# A Nanobody Against a Glyoxalase-like Protein, Residue by Residue

The target is a glyoxalase-like domain-containing protein from Actinomycetota.

Target sequence: MDASQITLGSINIEAADPSALSKFWAGVTGGTPSPNDDSVYLPPAGPGGFAMFFQPLTGPRPTRLTIHLDLTVPWQTRSREVDRLISIGATKQWDVLDEHPHVQWTTLADPEGNLFCVAEHPPSS

Starting nanobody, with residues numbered sequentially along the chain: QVQLVETGGGLVQAGGSLRLSCATSGFILSKSNSGWYRQAPGKERELVASIVGTGITSYADSVKGRFTISRDNAKNTISLEMNSLKPDDTAVYYCNIFELSRPGKENWGQGTQVTVSS

Every structure and every effect described here is a model's prediction, and none has been tested at the bench.

## CDR3 beside W94 and L115

The first mutant carries L100W + R102M, two swaps in CDR3. The pair is predicted to be damaging, so the parent stays as it was. In the parent, the binder's L100 packs against the target's L65 and L115, and its backbone hydrogen-bonds to Q93, while R102 lies against W94. In the mutant, W100 spreads over Q93, W94, A109 and L115 but gives up L65 and the backbone bond. M102 leaves W94 for H68, and the binder's V52 loses its contact with E112. Tryptophan is much larger than leucine, which may be why the old arrangement is not kept. The two swaps cannot be judged separately.

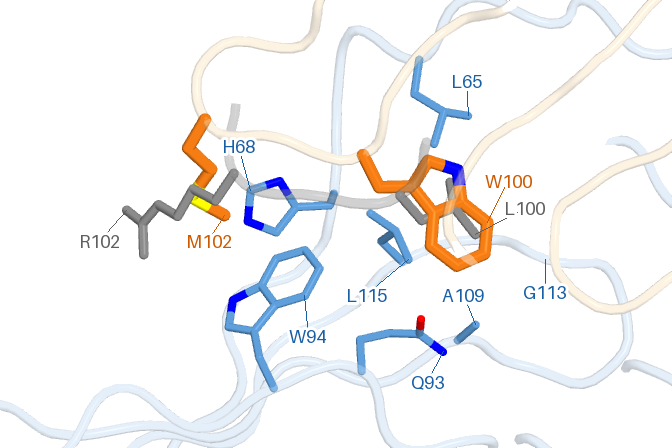
L100W + R102M, with the old side chains in gray, the new ones in orange and target residues including L65, H68, W94 and L115 in blue. The close-ups each come from a single predicted structure, whose polar contacts are dashed; some don't hold up in repeat predictions, and the text doesn't count them.

## CDR2 along P111 and E112

The next mutant has a single swap, V52K, in CDR2. It is predicted to be strongly damaging, and valine stays. V52 is a small nonpolar residue resting against the target's E112. The model gives no trustworthy placement for the lysine mutant, so there are no new contacts to read. Charge does not offer an easy explanation, since lysine and E112 carry opposite charges and might be expected to attract.

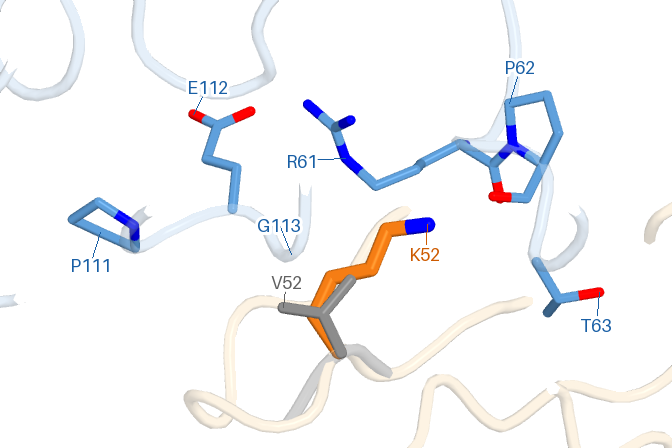
V52K, laid onto the earlier design's pose, near R61, P111 and E112 of the target.

S50I + V52Y changes two neighbors on the same loop. This mutant too is predicted to be strongly damaging, and neither swap is kept. In the parent, the side chain of S50 hydrogen-bonds to the backbone of the target's R61, and V52 touches E112. The mutant's pose is again too uncertain to interpret. Isoleucine has no polar group with which to replace the serine's hydrogen bond, which may contribute, but the share owed to V52Y is unknown.

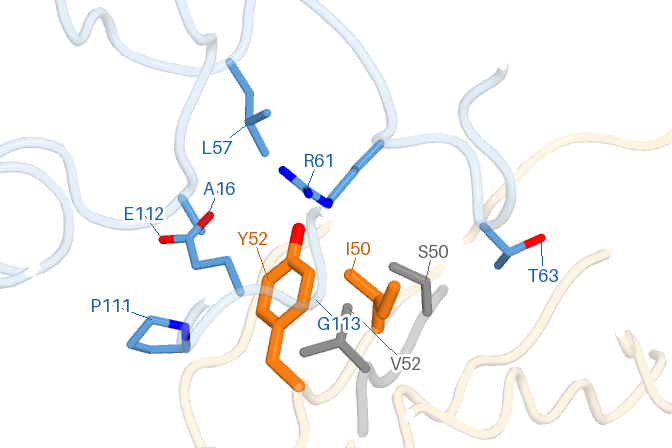
S50I + V52Y, near R61, E112 and G113 of the target.

T54Y is a lone swap further along CDR2. It is predicted to be advantageous, and Y54 joins the parent. Threonine's side chain hydrogen-bonds to the backbone of the target's P111 and packs on that proline. Tyrosine still packs there, and the hydrogen bond now runs between the two backbones. Elsewhere, the binder's N33 gains a side-chain hydrogen bond to the backbone of G113, L100 also reaches G113, and Y37 loses its hydrogen bond to T63. A plausible reason for the gain is that tyrosine offers a larger, mostly nonpolar surface to P111.

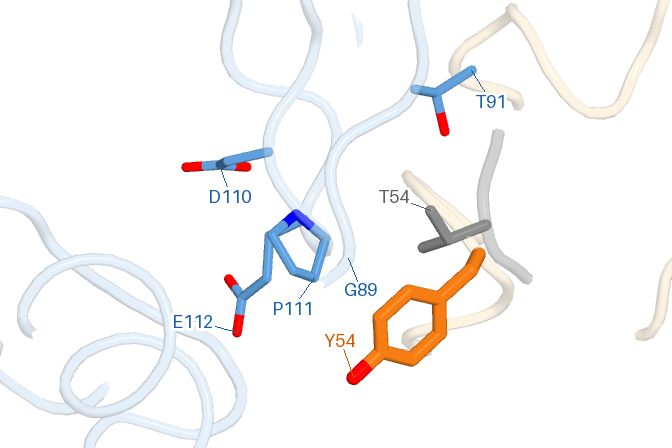
T54Y, near G89, T91 and P111 of the target.

## Around R61 and T63, where CDR2 and CDR3 meet the target

S58R + F98I alters one residue in CDR2 and one in CDR3. The prediction is strongly damaging, and the parent is unchanged. S58 packs on the target's P60, and its side chain hydrogen-bonds to the backbone of R61. F98 covers T63, R64 and L65. No reliable pose is available for the mutant. An arginine at 58 would bring positive charge close to R61, which is also positive, and that may be part of the problem. F98I could matter just as much.

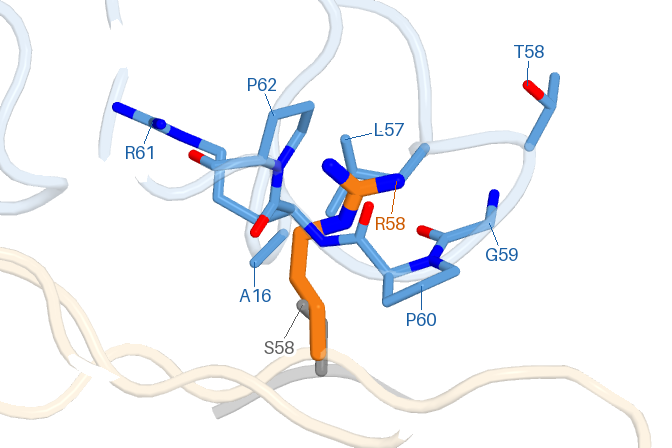
S58R, laid onto the earlier design's pose, near L57, P60 and R61 of the target.

S50D + L100F again pairs CDR2 with CDR3. The combination is predicted to be strongly damaging and is dropped. The parent's S50 bonds to the backbone of R61, while L100 packs on L65, G113 and L115 and holds Q93 through its own backbone. The mutant cannot be placed with confidence. Phenylalanine is bulkier than leucine and may not fit the space that L100 fills, although the pair leaves the role of S50D open.

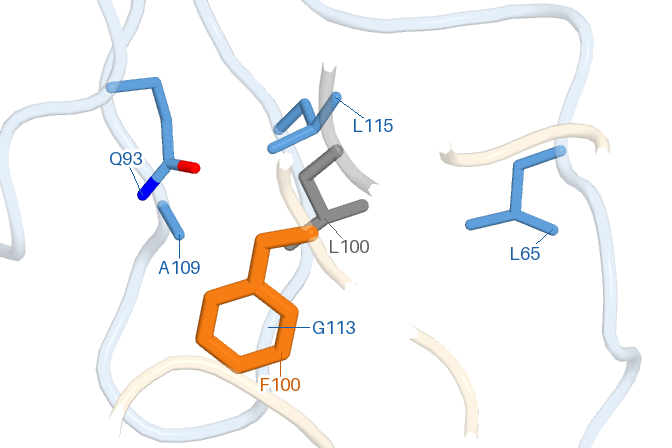
L100F, near L65, Q93, G113 and L115 of the target.

S58T + F98Y makes two conservative swaps at positions already visited. Together they are predicted to be advantageous, and both enter the parent. T58 keeps the side-chain hydrogen bond to the backbone of R61 and packs on L57 as well as P60 and R61. Y98 stays against T63 and R64 but no longer touches L65, and the binder's E106 loses its salt bridge with R64. Threonine keeps serine's hydroxyl and adds a methyl group, which may account for the wider contact at 58. How the benefit divides between the two swaps is not known.

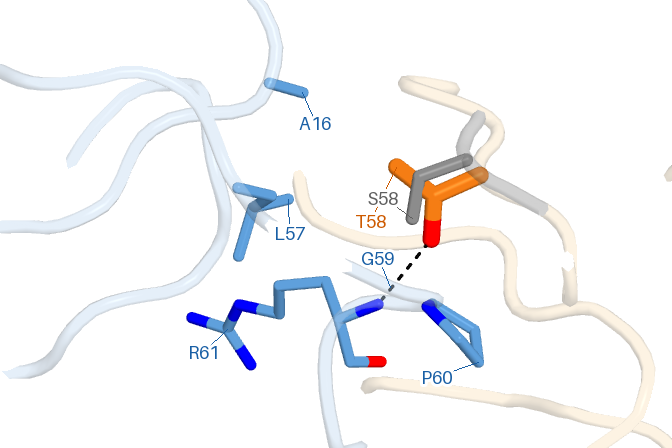
S58T, near L57, P60 and R61 of the target.

G53E + T58K puts two charged residues into CDR2. It is predicted to be strongly damaging, and the parent keeps G53 and T58. G53 only grazes P111, E112 and G113, whereas T58 has the packing and hydrogen bond just described. The mutant's pose cannot be relied on. Each swap would set a charge near a like charge on the target, glutamate by E112 and lysine by R61, so repulsion is a reasonable suspicion. The pair does not show which swap does more harm.

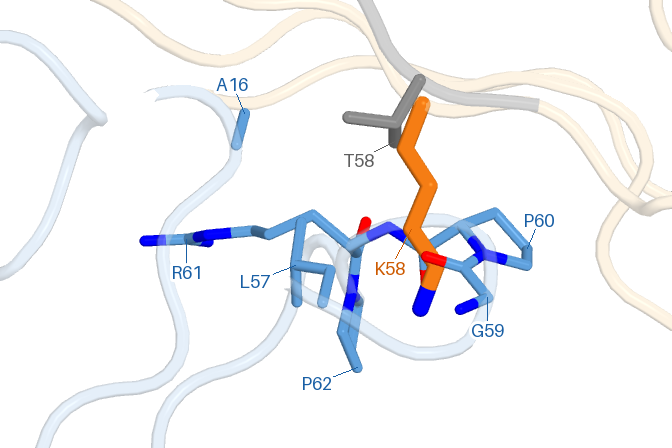
T58K, laid onto the earlier design's pose, near L57, P60 and R61 of the target.

V52Y + Y98Q returns to position 52 with a different partner. The outcome is predicted to be strongly damaging, and neither swap is carried forward. V52 now packs on both R61 and E112, and Y98 lies on T63 and R64. The model does not settle on a pose for the mutant. Glutamine lacks the aromatic ring that Y98 lays against the target, which may matter. V52Y has now appeared in two poor mutants, but never alone.

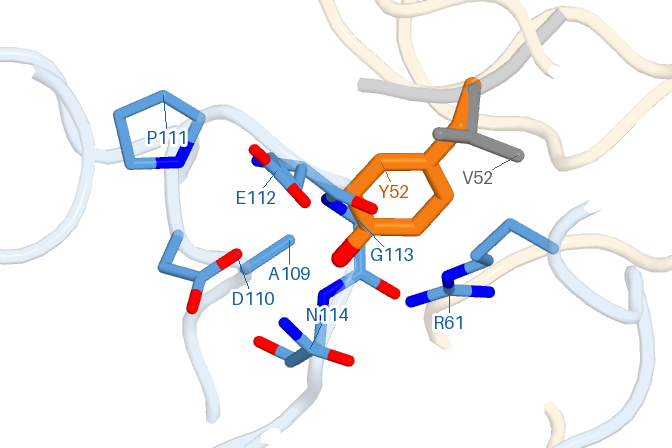
V52Y, laid onto the earlier design's pose, near R61, P111 and E112 of the target.

N96G + L100N acts on two CDR3 residues. This mutant is predicted to be strongly damaging, and the parent stands. N96 hydrogen-bonds to the target's T63, and L100 packs on G113 and L115 while its backbone bonds to Q93. No dependable contacts can be read from the mutant. Glycine has no side chain to make the bond to T63, a likely cost, but L100N may carry some or all of the blame.

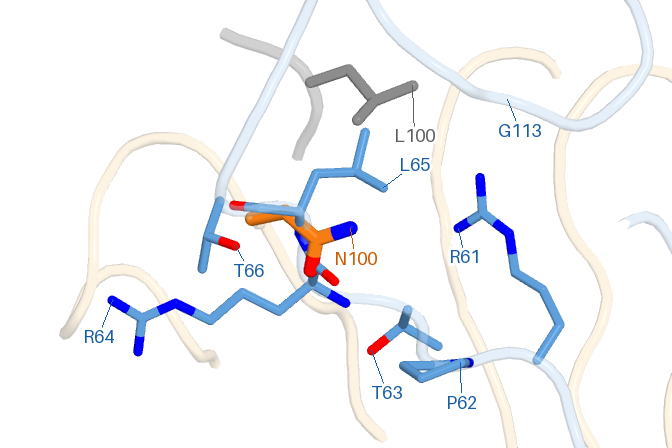
L100N, laid onto the earlier design's pose, near T63, L65 and G113 of the target.

## CDR2 at G89 and P111

G53D + Y54M changes adjacent residues in CDR2. The two together are predicted to be strongly damaging, and Y54 remains. In the parent, Y54 packs on G89, its side chain hydrogen-bonds to the backbone of G89, and its backbone bonds to that of P111. D53 does gain a hydrogen bond to Q93, and M54 packs on T91 and P111, but Y54's hydrogen bonds are gone. So are K31's bonds to Q93 and the backbone of K92, and N33's bond to the backbone of G113. The new bond probably does not repay these losses.

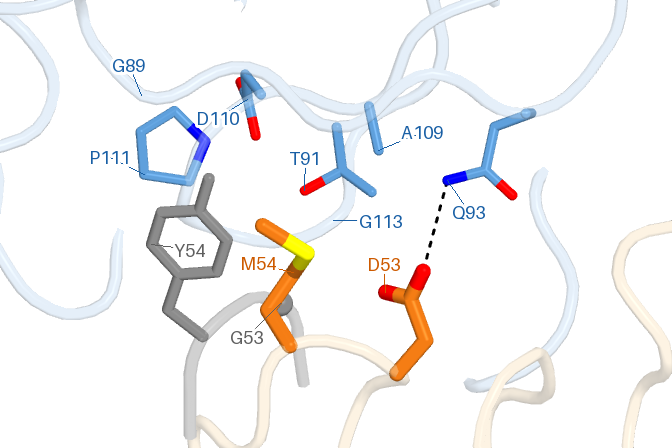
G53D + Y54M, near G89, T91, Q93 and P111 of the target.

## CDR2 over L57 and P60

T58F is a single swap. It is predicted to be strongly damaging, and T58 stays. The contacts are instructive because F58 packs on more of the target than threonine does, covering A16, L57, P60 and R61. The binder's L47 also touches R61, and E106 regains its salt bridge with R64. What disappears is the side-chain hydrogen bond to the backbone of R61, which phenylalanine has no hydroxyl to make. That loss may outweigh the added packing.

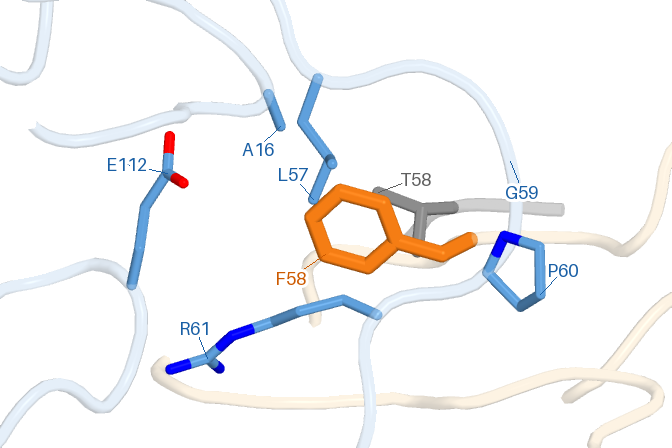
T58F, near A16, L57, P60 and R61 of the target.

S50R + T58S restores the original serine at 58 and places an arginine at 50. The mutant is predicted to be strongly damaging and is set aside. Both parent residues hydrogen-bond through their side chains to the backbone of R61. No confident structure shows what replaces those bonds. A positive arginine close to the target's R61 may be repelled, though T58S cannot be cleared of a part.

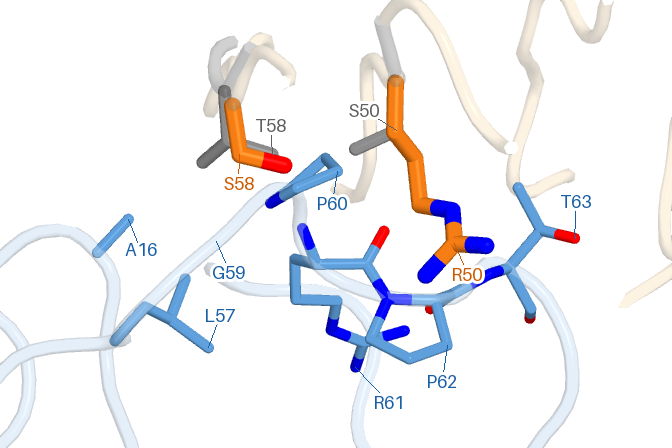
S50R + T58S, laid onto the earlier design's pose, near L57, P60 and R61 of the target.

## CDR1 at Q93, CDR3 at W94 and R64

K31D + R102I joins a CDR1 swap to one in CDR3. The pair is predicted to be strongly damaging, and the parent keeps K31 and R102. K31 packs on T91 and Q93, its side chain bonds to the backbone of K92, and its backbone bonds to Q93. D31 does little more than brush Q93. R102 packs on W94 and V96 and forms a salt bridge with the target's E99. I102 gives up that bridge and lies on H68 and W94. Y54 gains a hydrogen bond to T91, but L100 loses its backbone bond to Q93. Aspartate is shorter than lysine, so it may fail to span the same distance.

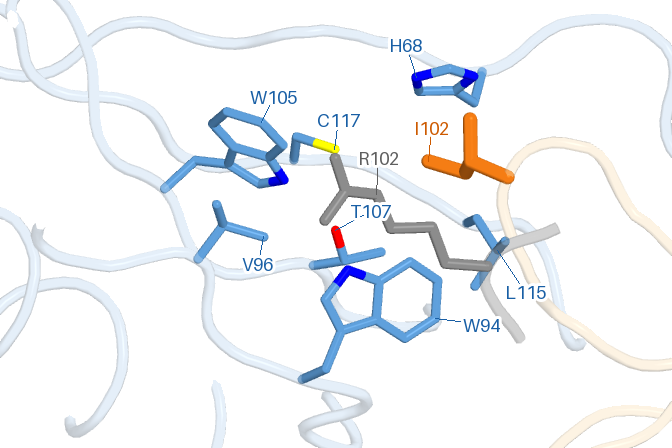
R102I, near H68, W94, V96 and L115 of the target.

Y98L stands alone in CDR3. It is predicted to be strongly damaging, so tyrosine stays. The local contacts hardly explain this, because L98 still packs on T63 and R64, just as Y98 does. K31 loses its backbone bond to Q93, while Y54 gains a hydrogen bond to T91 and L100 gains packing on Q93. The missing aromatic ring is one possible cause, but the contact list does not prove it.

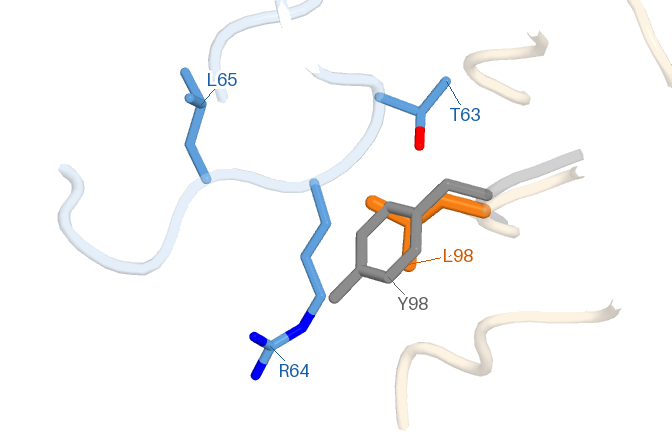
Y98L, near T63, R64 and L65 of the target.

## CDR2 at T91, CDR3 at W94

G53L + I56M enlarges one CDR2 position and swaps another for a more flexible side chain. The prediction is strongly damaging, and both original residues remain. L53 packs on T91, M56 reaches A16 as well as E112, and Y54 acquires packing and hydrogen bonds at T91. Against this, K31 loses its bonds to Q93 and the backbone of K92, and N33 loses its bond to the backbone of G113. A side chain where glycine had none may crowd the loop out of its earlier position.

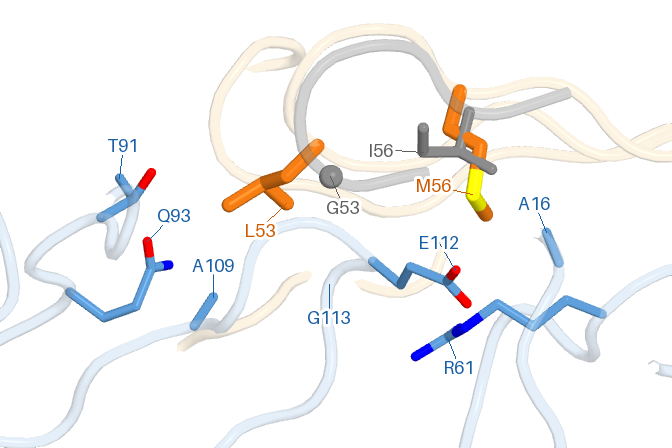
G53L + I56M, near A16, T91, E112 and G113 of the target.

Y54L + R102I combines a CDR2 swap with a CDR3 swap already seen beside K31D. Here the pair is predicted to be advantageous, and L54 and I102 enter the parent. L54 gives up the side-chain bond to G89's backbone but packs on G89 and P111 and keeps the backbone-to-backbone bond with P111. I102 trades the salt bridge with E99 for packing on H68, W94 and L115. Y98 now touches L65 and hydrogen-bonds to its backbone. Nonpolar isoleucine probably suits W94 and L115, but the two swaps are not separated.

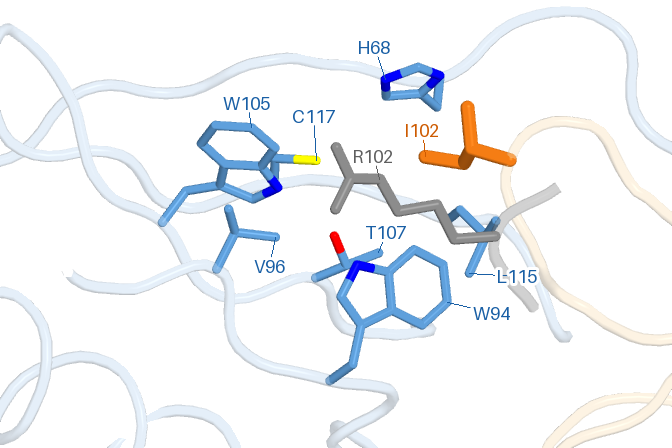
R102I, near H68, W94, V96 and L115 of the target.

## The assembled interface

This last mutant is the best design overall, and it is predicted to be strongly advantageous relative to the starting nanobody. It differs from the start by T54L, S58T, F98Y and R102I. Its modelled interface is confident, and the salt bridge between the binder's E106 and the target's R64 is present again.

Final sequence: QVQLVETGGGLVQAGGSLRLSCATSGFILSKSNSGWYRQAPGKERELVASIVGLGITTYADSVKGRFTISRDNAKNTISLEMNSLKPDDTAVYYCNIYELSIPGKENWGQGTQVTVSS

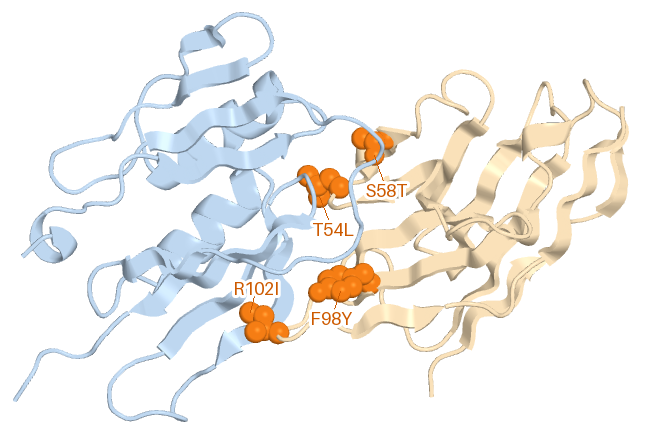
The whole final complex, with the target in pale blue, the binder in pale orange and the side chains that differ from the start as orange spheres.

## What this target wants from a binder

The predictions favor a small side chain with a hydroxyl at 58, able to pack near P60 while bonding to the backbone of R61. Threonine does this in the best design. Phenylalanine fails there on its own, and arginine and lysine fail in pairs. Serine at 50 bonds to the same backbone, and each replacement tried does badly, though always with a partner. Near R61, positively charged side chains look like a poor choice.

Position 98 appears to want an aromatic residue over T63 and R64. Leucine is damaging there by itself, and isoleucine and glutamine appear only in poor pairs. At 100, leucine fits between L65, G113 and L115, while larger or more polar replacements accompany poor outcomes, again never alone. Isoleucine at 102 suits the nonpolar surface of W94 and L115 in the best design, yet it also appears in the poor mutant with K31D, so its value may depend on its surroundings.

At 54, the predictions favor a sizable, largely nonpolar residue against P111. Tyrosine helps alone and leucine helps in a pair, whereas methionine fails beside G53D. Valine at 52 is best left in place, since lysine is damaging alone and tyrosine fails in two pairs. Glycine at 53 is also worth keeping, because charged and bulky replacements all appear in poor mutants.

K31, N33 and N96 supply hydrogen bonds around Q93, G113 and T63. The evidence for K31 and N96 comes from paired swaps, and N33 was never changed, so its importance is inferred from its contacts alone. The broader lesson is that added packing does not make up for a lost hydrogen bond at every position, as T58F shows most clearly.